Q: The target is a bacterial cytidine deaminase: MDIKKDNAMYMEIALLTSKRSYAKRLKVGCVIVKNHSIISFGWNGMPTGYDNCCEDEVDGKLITKPEVQHAELNAIAKLAQNGYSSEGAKIFITHSPCLHCSLLIQKCGIKEVYYHTTYRSSDGLEFLKKSGIKVEQL

The starting nanobody, numbered sequentially along its chain, is: QVQLVESGGGLVQSGDSLRLSCTASGRTSSIGGMGWYRQAPGKRRELVADILVGKPPEYADSVKGRFTISRDNTKDTVYLQMNSLKPEDTAVYYCNAEIDYGKKNYWGKGTQVTVSS

Backbone model:
């Protein structure tokens, strides 16, 4: 079993998943893995039943709508909807999680967090590390 | 909670170069992107260039090849190098910083750039 090759593959899948996002400002992808299987995935976007446009133009700038959900939230919510447990799981995220998503990740019993790109919010990563969760940049 | 201070504006001649800088202060740890916008008299504010964490810089078509945006990761500072300036570049240039993938935005007071023929 080559854990490094497996983790690299799952991050590539998260990167591919991010391309499904309609967000123009930033496309984020997420994959949740348990027992060598992908048990969920998600990308940032508008809620089900809403138009897919993620931004409004205000003062010449595209501003992300408040209803846009983070990839992590969408991936975790699918587990709840489908009746699967993330206890002991790994999560692969294209961008480092914010504090709110990190609190959710910890509460769901996820034990390992992998991210590709650092977003400048560091308090989520610090919370995860203090909680005894493995955090690694790939 | 984030304050932005622009500097480097001024009066220059057509063909000259100018470098703008913008420094963020306050709760800057959450900033995910910074950028430059401009507004000429009687016109809407428009994107000039921005740089988001994890993405290559983006530029308005009117400035591609002449302007370069860069960011100093250690100082929460973004720069705009403006080369081959034209009278059409005359505007107030505003710095922007965004948090939470663009849901929260902060603006500077702007710096005037005037390009004479």
């Amino acid at each position: 079993m080559d854990i490094k090759k497996d983790n690299a593959m799952y991050m590539e899948i998260a990167l591919l998943t991010s391309k499904r996002s309609y967000a123009k400002r930033l496309k984020v992808g997420c994959v949740i893995v348990k027992n060598h299987s992908i048990i969920s995935f998600g990308w940032n976007g508008m809620p089900t039943g809403y138009d897919n446009c993620c931004e409004d133009e205000v003062d010449g700038k595209l501003i992300t709508k408040p209803e846009v959900q983070h990839a992590e939230l969408n991936a975790i919510a699918k587990l709840a909807q489908n009746g699967y447990s993330s206890e002991g799981a790994k999560i692969f995220i294209t961008h480092s999680p914010c504090l709110h998503c990190s609190l959710l990740i910890q509460k769901c019993g996820i034990k390992e967090v992998y991210y590709h790109t650092t977003y400048r919010s560091s308090d989520g990563l610090e919370f995860l590390k203090k909680s005894g969760i493995k955090v690694e940049q790939l | 909670q984030v304050q932005l201070v622009e500097s480097g504006g001024g009066l220059v001649q057509s063909g000259d170069s100018l470098r703008l800088s913008c420094t963020a202060s306050g709760r800057t740890s959450s900033i995910g992107g910074m950028g430059w916008y401009r507004q000429a008299p009687g016109k809407r504010r428009e994107l000039v260039a921005d740089i988001l964490v994890g993405k290559p810089p983006e530029y308005a078509d009117s400035v591609k090849g002449r302007f370069t945006i860069s960011r100093d990761n250690t100082k929460d500072t973004v720069y705009l190098q403006m080369n081959s300036l034209k009278p059409e570049d005359t505007a107030v240039y505003y710095c922007n910083a965004e948090i939470d993938y663009g849901k929260k935005n902060y603006w500077g007071k702007g710096t005037q750039v005037t390009v004479s023929s």

A: Every structure and every effect on binding described here is computed, not measured.

Q: What does K103L do in the nanobody's CDR3?

A: It scores far below the starting design, our first template. K103 lies against the target's T64, P66 and V68 and hydrogen-bonds to the backbone of the last two. Leucine cannot make those bonds, which may explain why no reliable pose emerges.

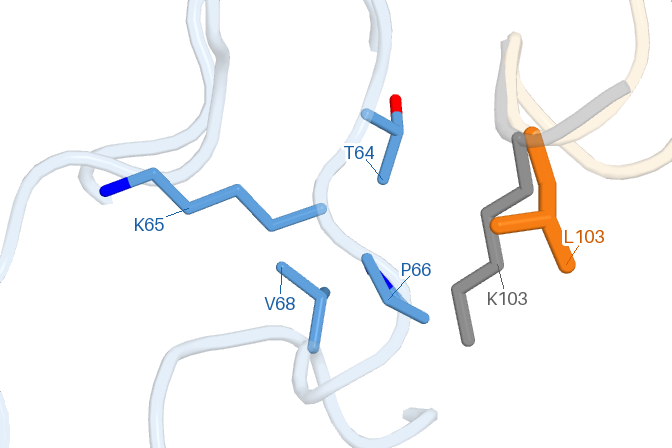
K103L beside target T64, K65, P66 and V68, with the old side chain gray, the new one orange and target residues blue. Here and below, any dashes link polar atoms that lie close in one sampled model; the text follows the consensus of the predictions, so the two can differ.

Q: And K103I?

A: This variant ranks lower than the template. Isoleucine still rests on the target's T64 and P66 but loses V68 and both hydrogen bonds. Lysine's reach and charged tip both seem useful here.

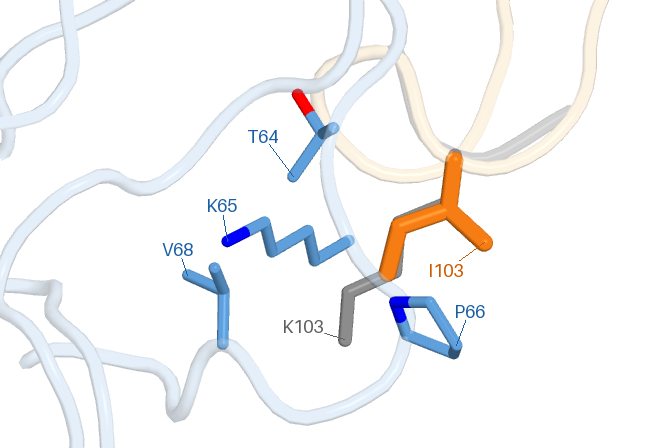
K103I with target T64, K65, P66 and V68.

Q: What about N96D, also in CDR3?

A: The predicted effect is negative. The hydrogen bond to the target's K61 becomes a salt bridge, but the binder's N105 loses its own bond to K61, and its R45 leaves target D59. The added charge may unsettle a network already built around that lysine.

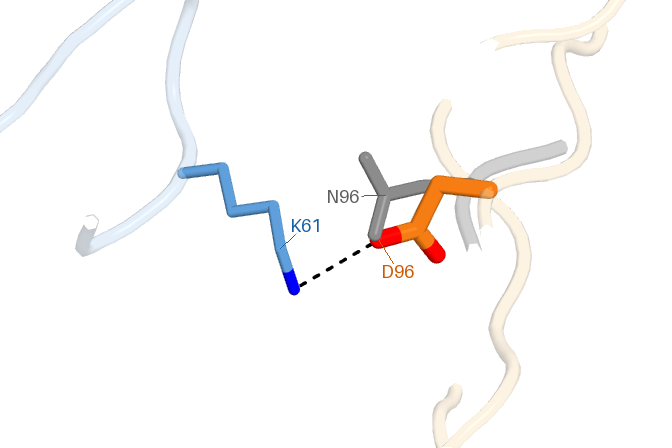
N96D with target K61.

Q: How does K55L in CDR2 fare together with K103Y?

A: The pair ranks far lower, without a dependable pose. Both lysines donate hydrogen bonds to the target's backbone, K55 at K24 and K103 at P66 and V68. Losing these is a plausible cause, though the blame cannot be divided between the swaps.

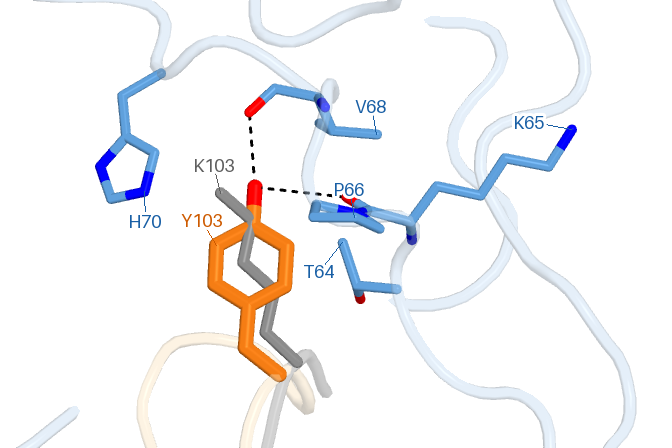
K103Y with target T64, K65, P66, V68 and H70.

Q: What happens with L52S in CDR2?

A: It scores below the template. L52 leans on the target's R25, and serine is probably too small and polar to cover that long side chain. The variant's placement is too uncertain to say more.

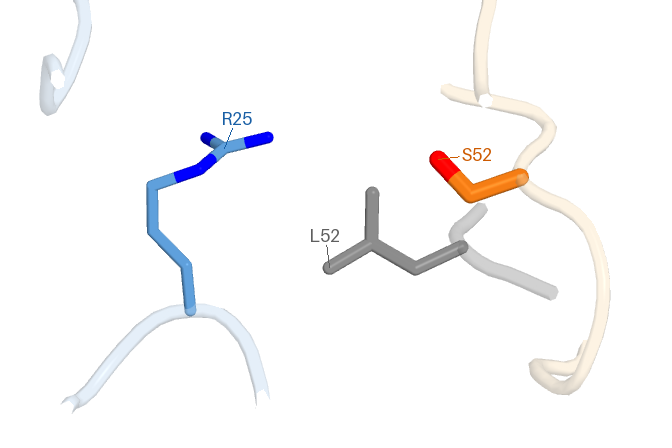
L52S with target R25.

Q: And K55R?

A: It ranks lower. The charge stays, but arginine settles against the target's L26 and gives up lysine's hydrogen bond to the K24 backbone. That suggests the geometry of the tip matters, beyond its charge.

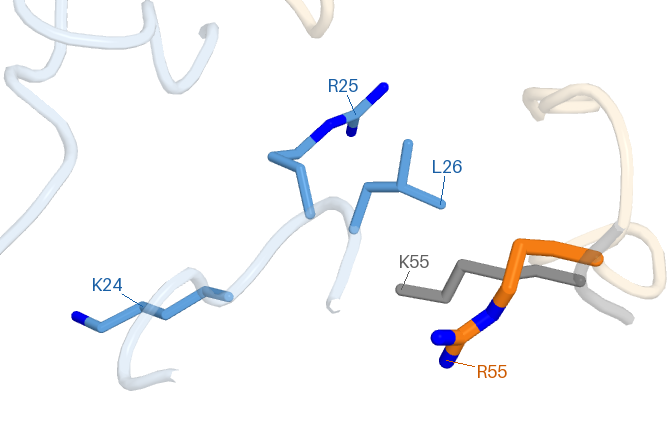
K55R with target K24, R25 and L26.

Q: What about S29G in CDR1 with Y101R in CDR3?

A: This variant scores above the template and replaces it. R101 keeps tyrosine's contacts with the target's L26, V28, H70 and T64, gives up Y119, and adds a salt bridge to E72 and a hydrogen bond to the S96 backbone. A long, positive side chain seems suited to a pocket holding an acid.

G29 loses serine's backbone bond to target S121 and only grazes that stretch. Meanwhile, the binder's I31 now meets Y119, and its V53 gains L26 and H95. Arginine offers the more obvious explanation, but neither swap is tested alone.

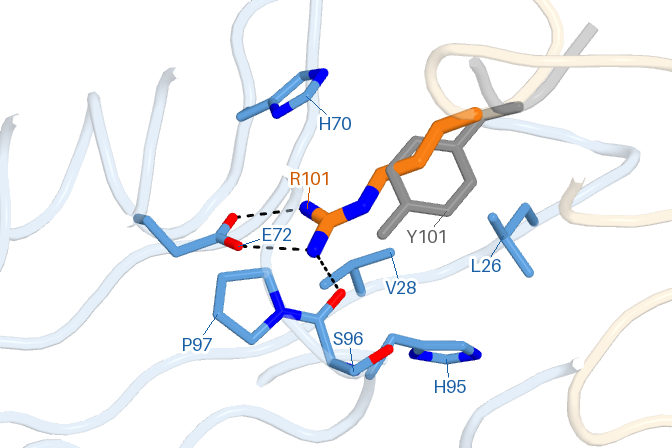
Y101R with target L26, V28, H70, E72, H95, S96 and P97.

Q: On that template, what do V53Y and G54L do in CDR2?

A: Their predicted effect is strongly negative. V53 nestles among the target's L26, H95, T117, T118 and Y119, and tyrosine loses the last two. L54 presses on T117, which glycine only brushes. The loop may lack room for this much bulk, though either swap could be responsible.

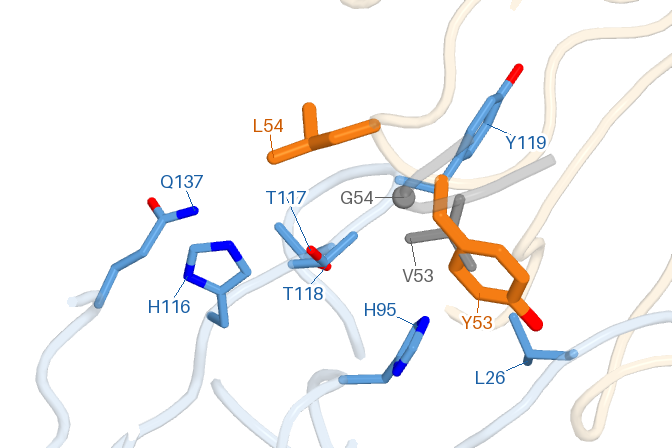
V53Y and G54L with target L26, H95, T117, T118 and Y119.

Q: How about N96T with E98D in CDR3?

A: Together they score far below the template, and the pose becomes uncertain. N96 hydrogen-bonds to the target's K61, while E98 forms salt bridges with both K61 and R25. Shortening both side chains may undermine that shared anchor.

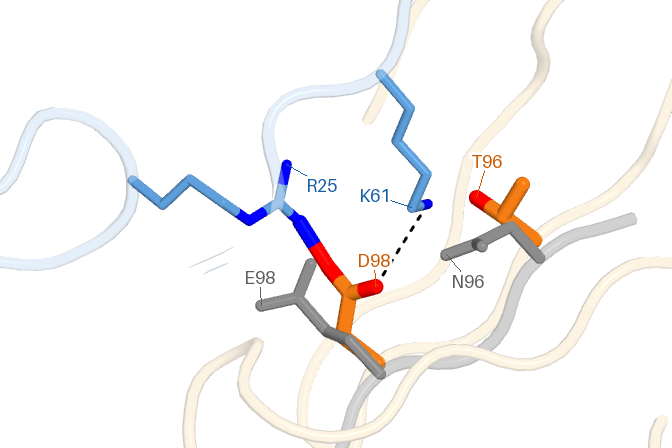
N96T and E98D with target R25 and K61.

Q: What does D50Q do in CDR2?

A: It ranks far lower. D50 forms a salt bridge with the target's R25, which neutral glutamine hardly reaches. The binder's L52 also slips off R25, so the acid may hold that arginine in place for its neighbour.

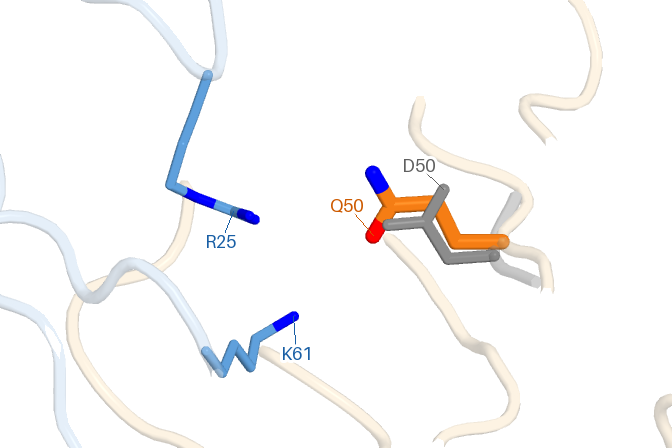
D50Q with target R25 and K61.

Q: And E98D by itself?

A: The predicted effect is negative, though less so than with N96T. Aspartate keeps both salt bridges, to the target's R25 and K61, but the binder's N105 loses its hydrogen bond to K61. Perhaps the shorter acid draws that lysine out of position.

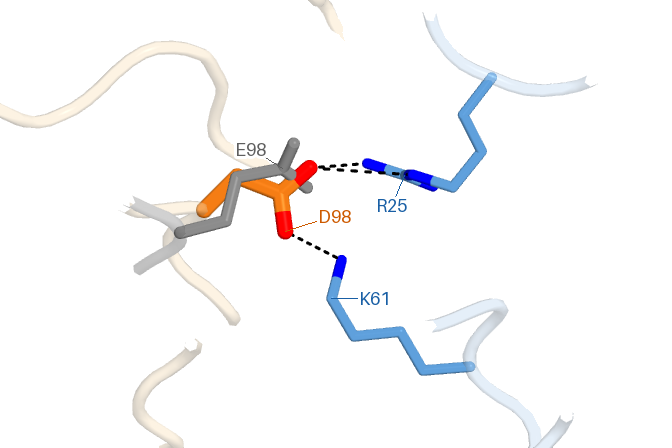
E98D with target R25 and K61.

Q: What about I31L in CDR1?

A: The variant scores far below the template. Isoleucine sits against the target's Y119, whereas leucine only skims it, and the binder's V53 loses L26, H95 and T117. The two residues are isomers, so the branching point probably matters for fitting both loops.

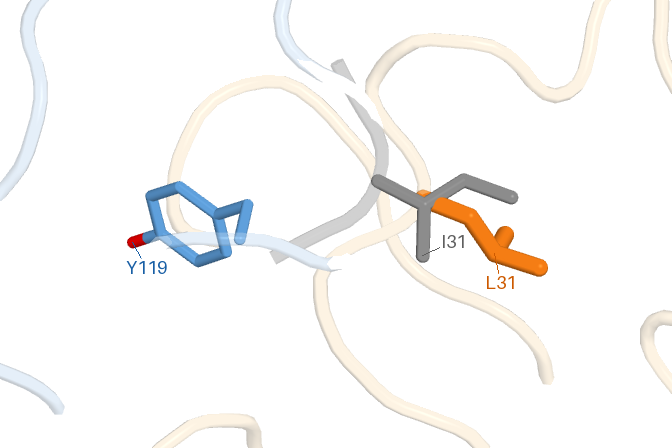
I31L with target Y119.

Q: How does T28P fare in the same loop?

A: It ranks lower. The backbone of T28 hydrogen-bonds to the target's R120, while proline, with no amide hydrogen, makes no lasting contact. The binder's V53 and R71 also lose contacts, suggesting that the stiffer loop shifts its surroundings.

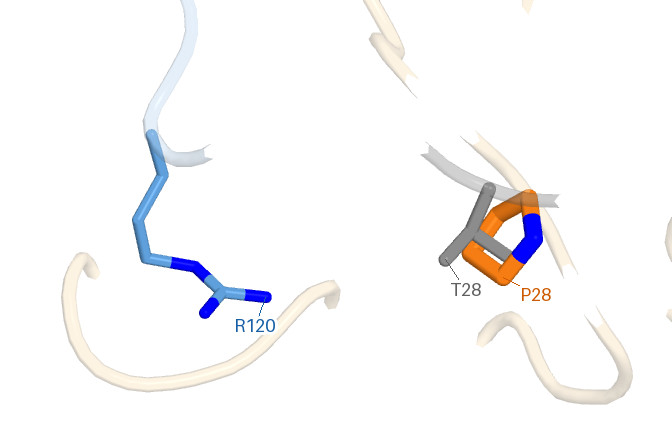
T28P with target R120.

Q: And M34Y in CDR1 with N105E in CDR3?

A: The predicted effect is large and negative, with no trustworthy pose. M34 has little contact with the target, so tyrosine might disturb the nanobody's own core. N105 hydrogen-bonds to target K61 and rests on I63, where another acid may fit poorly. Their separate effects are unknown.

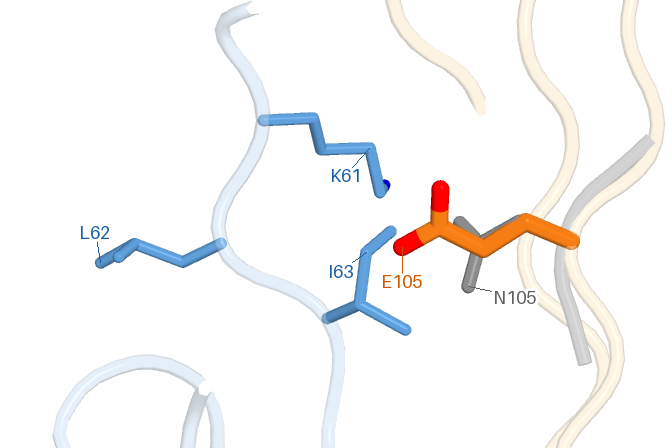
N105E, laid onto the earlier design's pose, with target K61, L62 and I63.

Q: What happens with D100Y in CDR3?

A: It ranks far below the template. D100 hydrogen-bonds to the target's H70, which tyrosine scarcely contacts, and the binder's Y37 loses target G60. A short hydrogen-bond acceptor appears to suit this histidine.

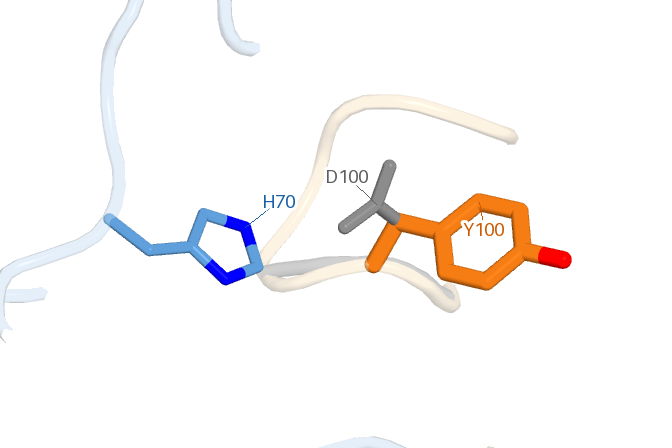
D100Y with target H70.

Q: What about G33L in CDR1?

A: Its score falls far below the template's, and no clear pose is found. G33 makes only a glancing contact with the target's Y119. The contacts don't explain the drop, though glycine may provide needed space or backbone freedom.

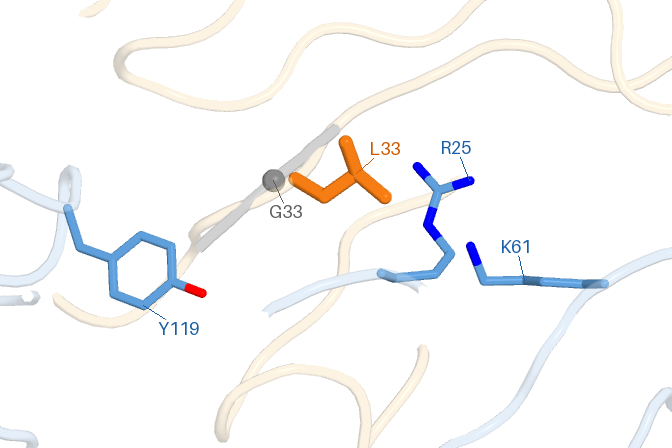
G33L with target R25, K61 and Y119.

Q: And I51W in CDR2?

A: It ranks higher and becomes the template. Tryptophan, like isoleucine, only brushes the target's Y119, and the gains lie elsewhere. The binder's G29 forms a backbone hydrogen bond with target D123, L52 adds contact with L26, and R101 bonds to the H95 backbone. The larger ring may act indirectly, by repositioning the loops.

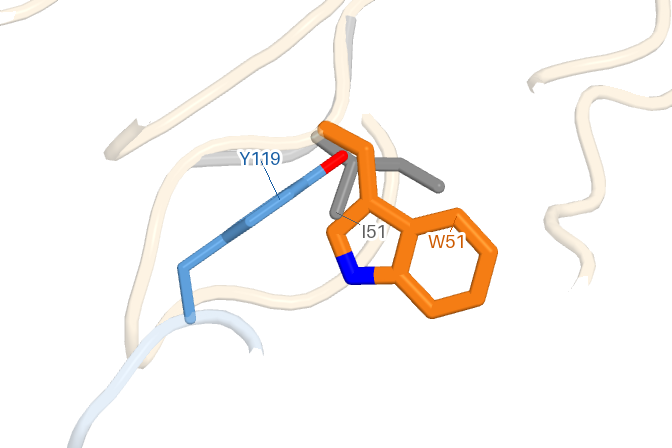
I51W with target Y119.

Q: What do D100A and R101Y do in CDR3?

A: They score far below the template. Alanine loses the hydrogen bond to the target's H70. Tyrosine regains Y119 but gives up V28, the E72 salt bridge and the H95 backbone bond, and the binder's G29, I31 and V53 lose contacts too. This fits earlier hints that D100 and R101 matter, without isolating either.

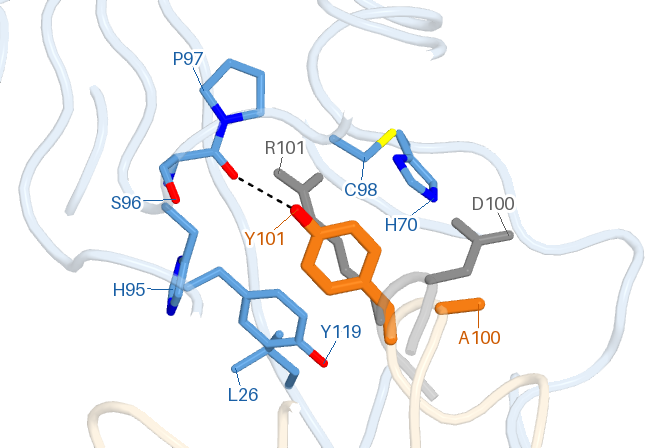
D100A and R101Y with target L26, H70, H95, S96, P97 and Y119.

Q: Which design ranks highest overall?

A: The one carrying S29G, I51W and Y101R, which scores far above the start and has a confidently predicted interface: QVQLVESGGGLVQSGDSLRLSCTASGRTGSIGGMGWYRQAPGKRRELVADWLVGKPPEYADSVKGRFTISRDNTKDTVYLQMNSLKPEDTAVYYCNAEIDRGKKNYWGKGTQVTVSS

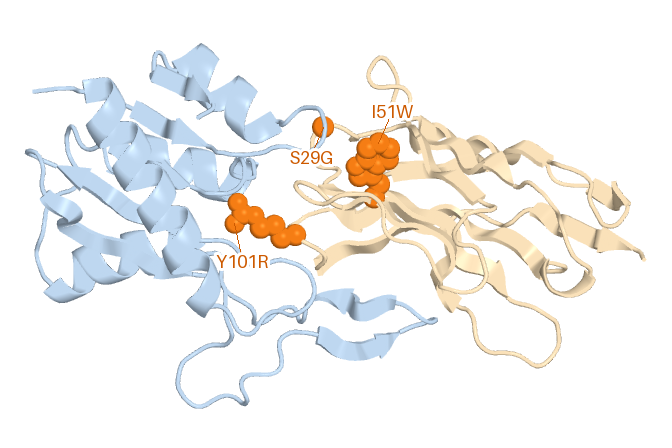
The final complex, with the target pale blue, the binder pale orange and side chains that differ from the start as orange spheres.

Q: What does this target want from a binder?

A: The predictions favor precisely placed polar groups. The target's R25 and K61 pair with the binder's acids, D50 and E98, while neutral N96 and N105 complete the network around K61. Target H70 suits aspartate at binder position 100, and the pocket containing E72 appears to suit arginine at 101. Lysines at 55 and 103 supply hydrogen bonds to the target's backbone.

Around the target's R25, L26 and Y119, the predictions favor the closely fitting hydrophobic side chains of binder I31, L52 and V53, with tryptophan at 51 as a likely support. They argue against bulk at 33 or across 53 and 54, proline at 28, extra acids beside K61, and hydrophobic replacements for the polar anchors. Even conservative swaps such as I31L, K55R and E98D rank lower, so length and shape seem to count alongside charge.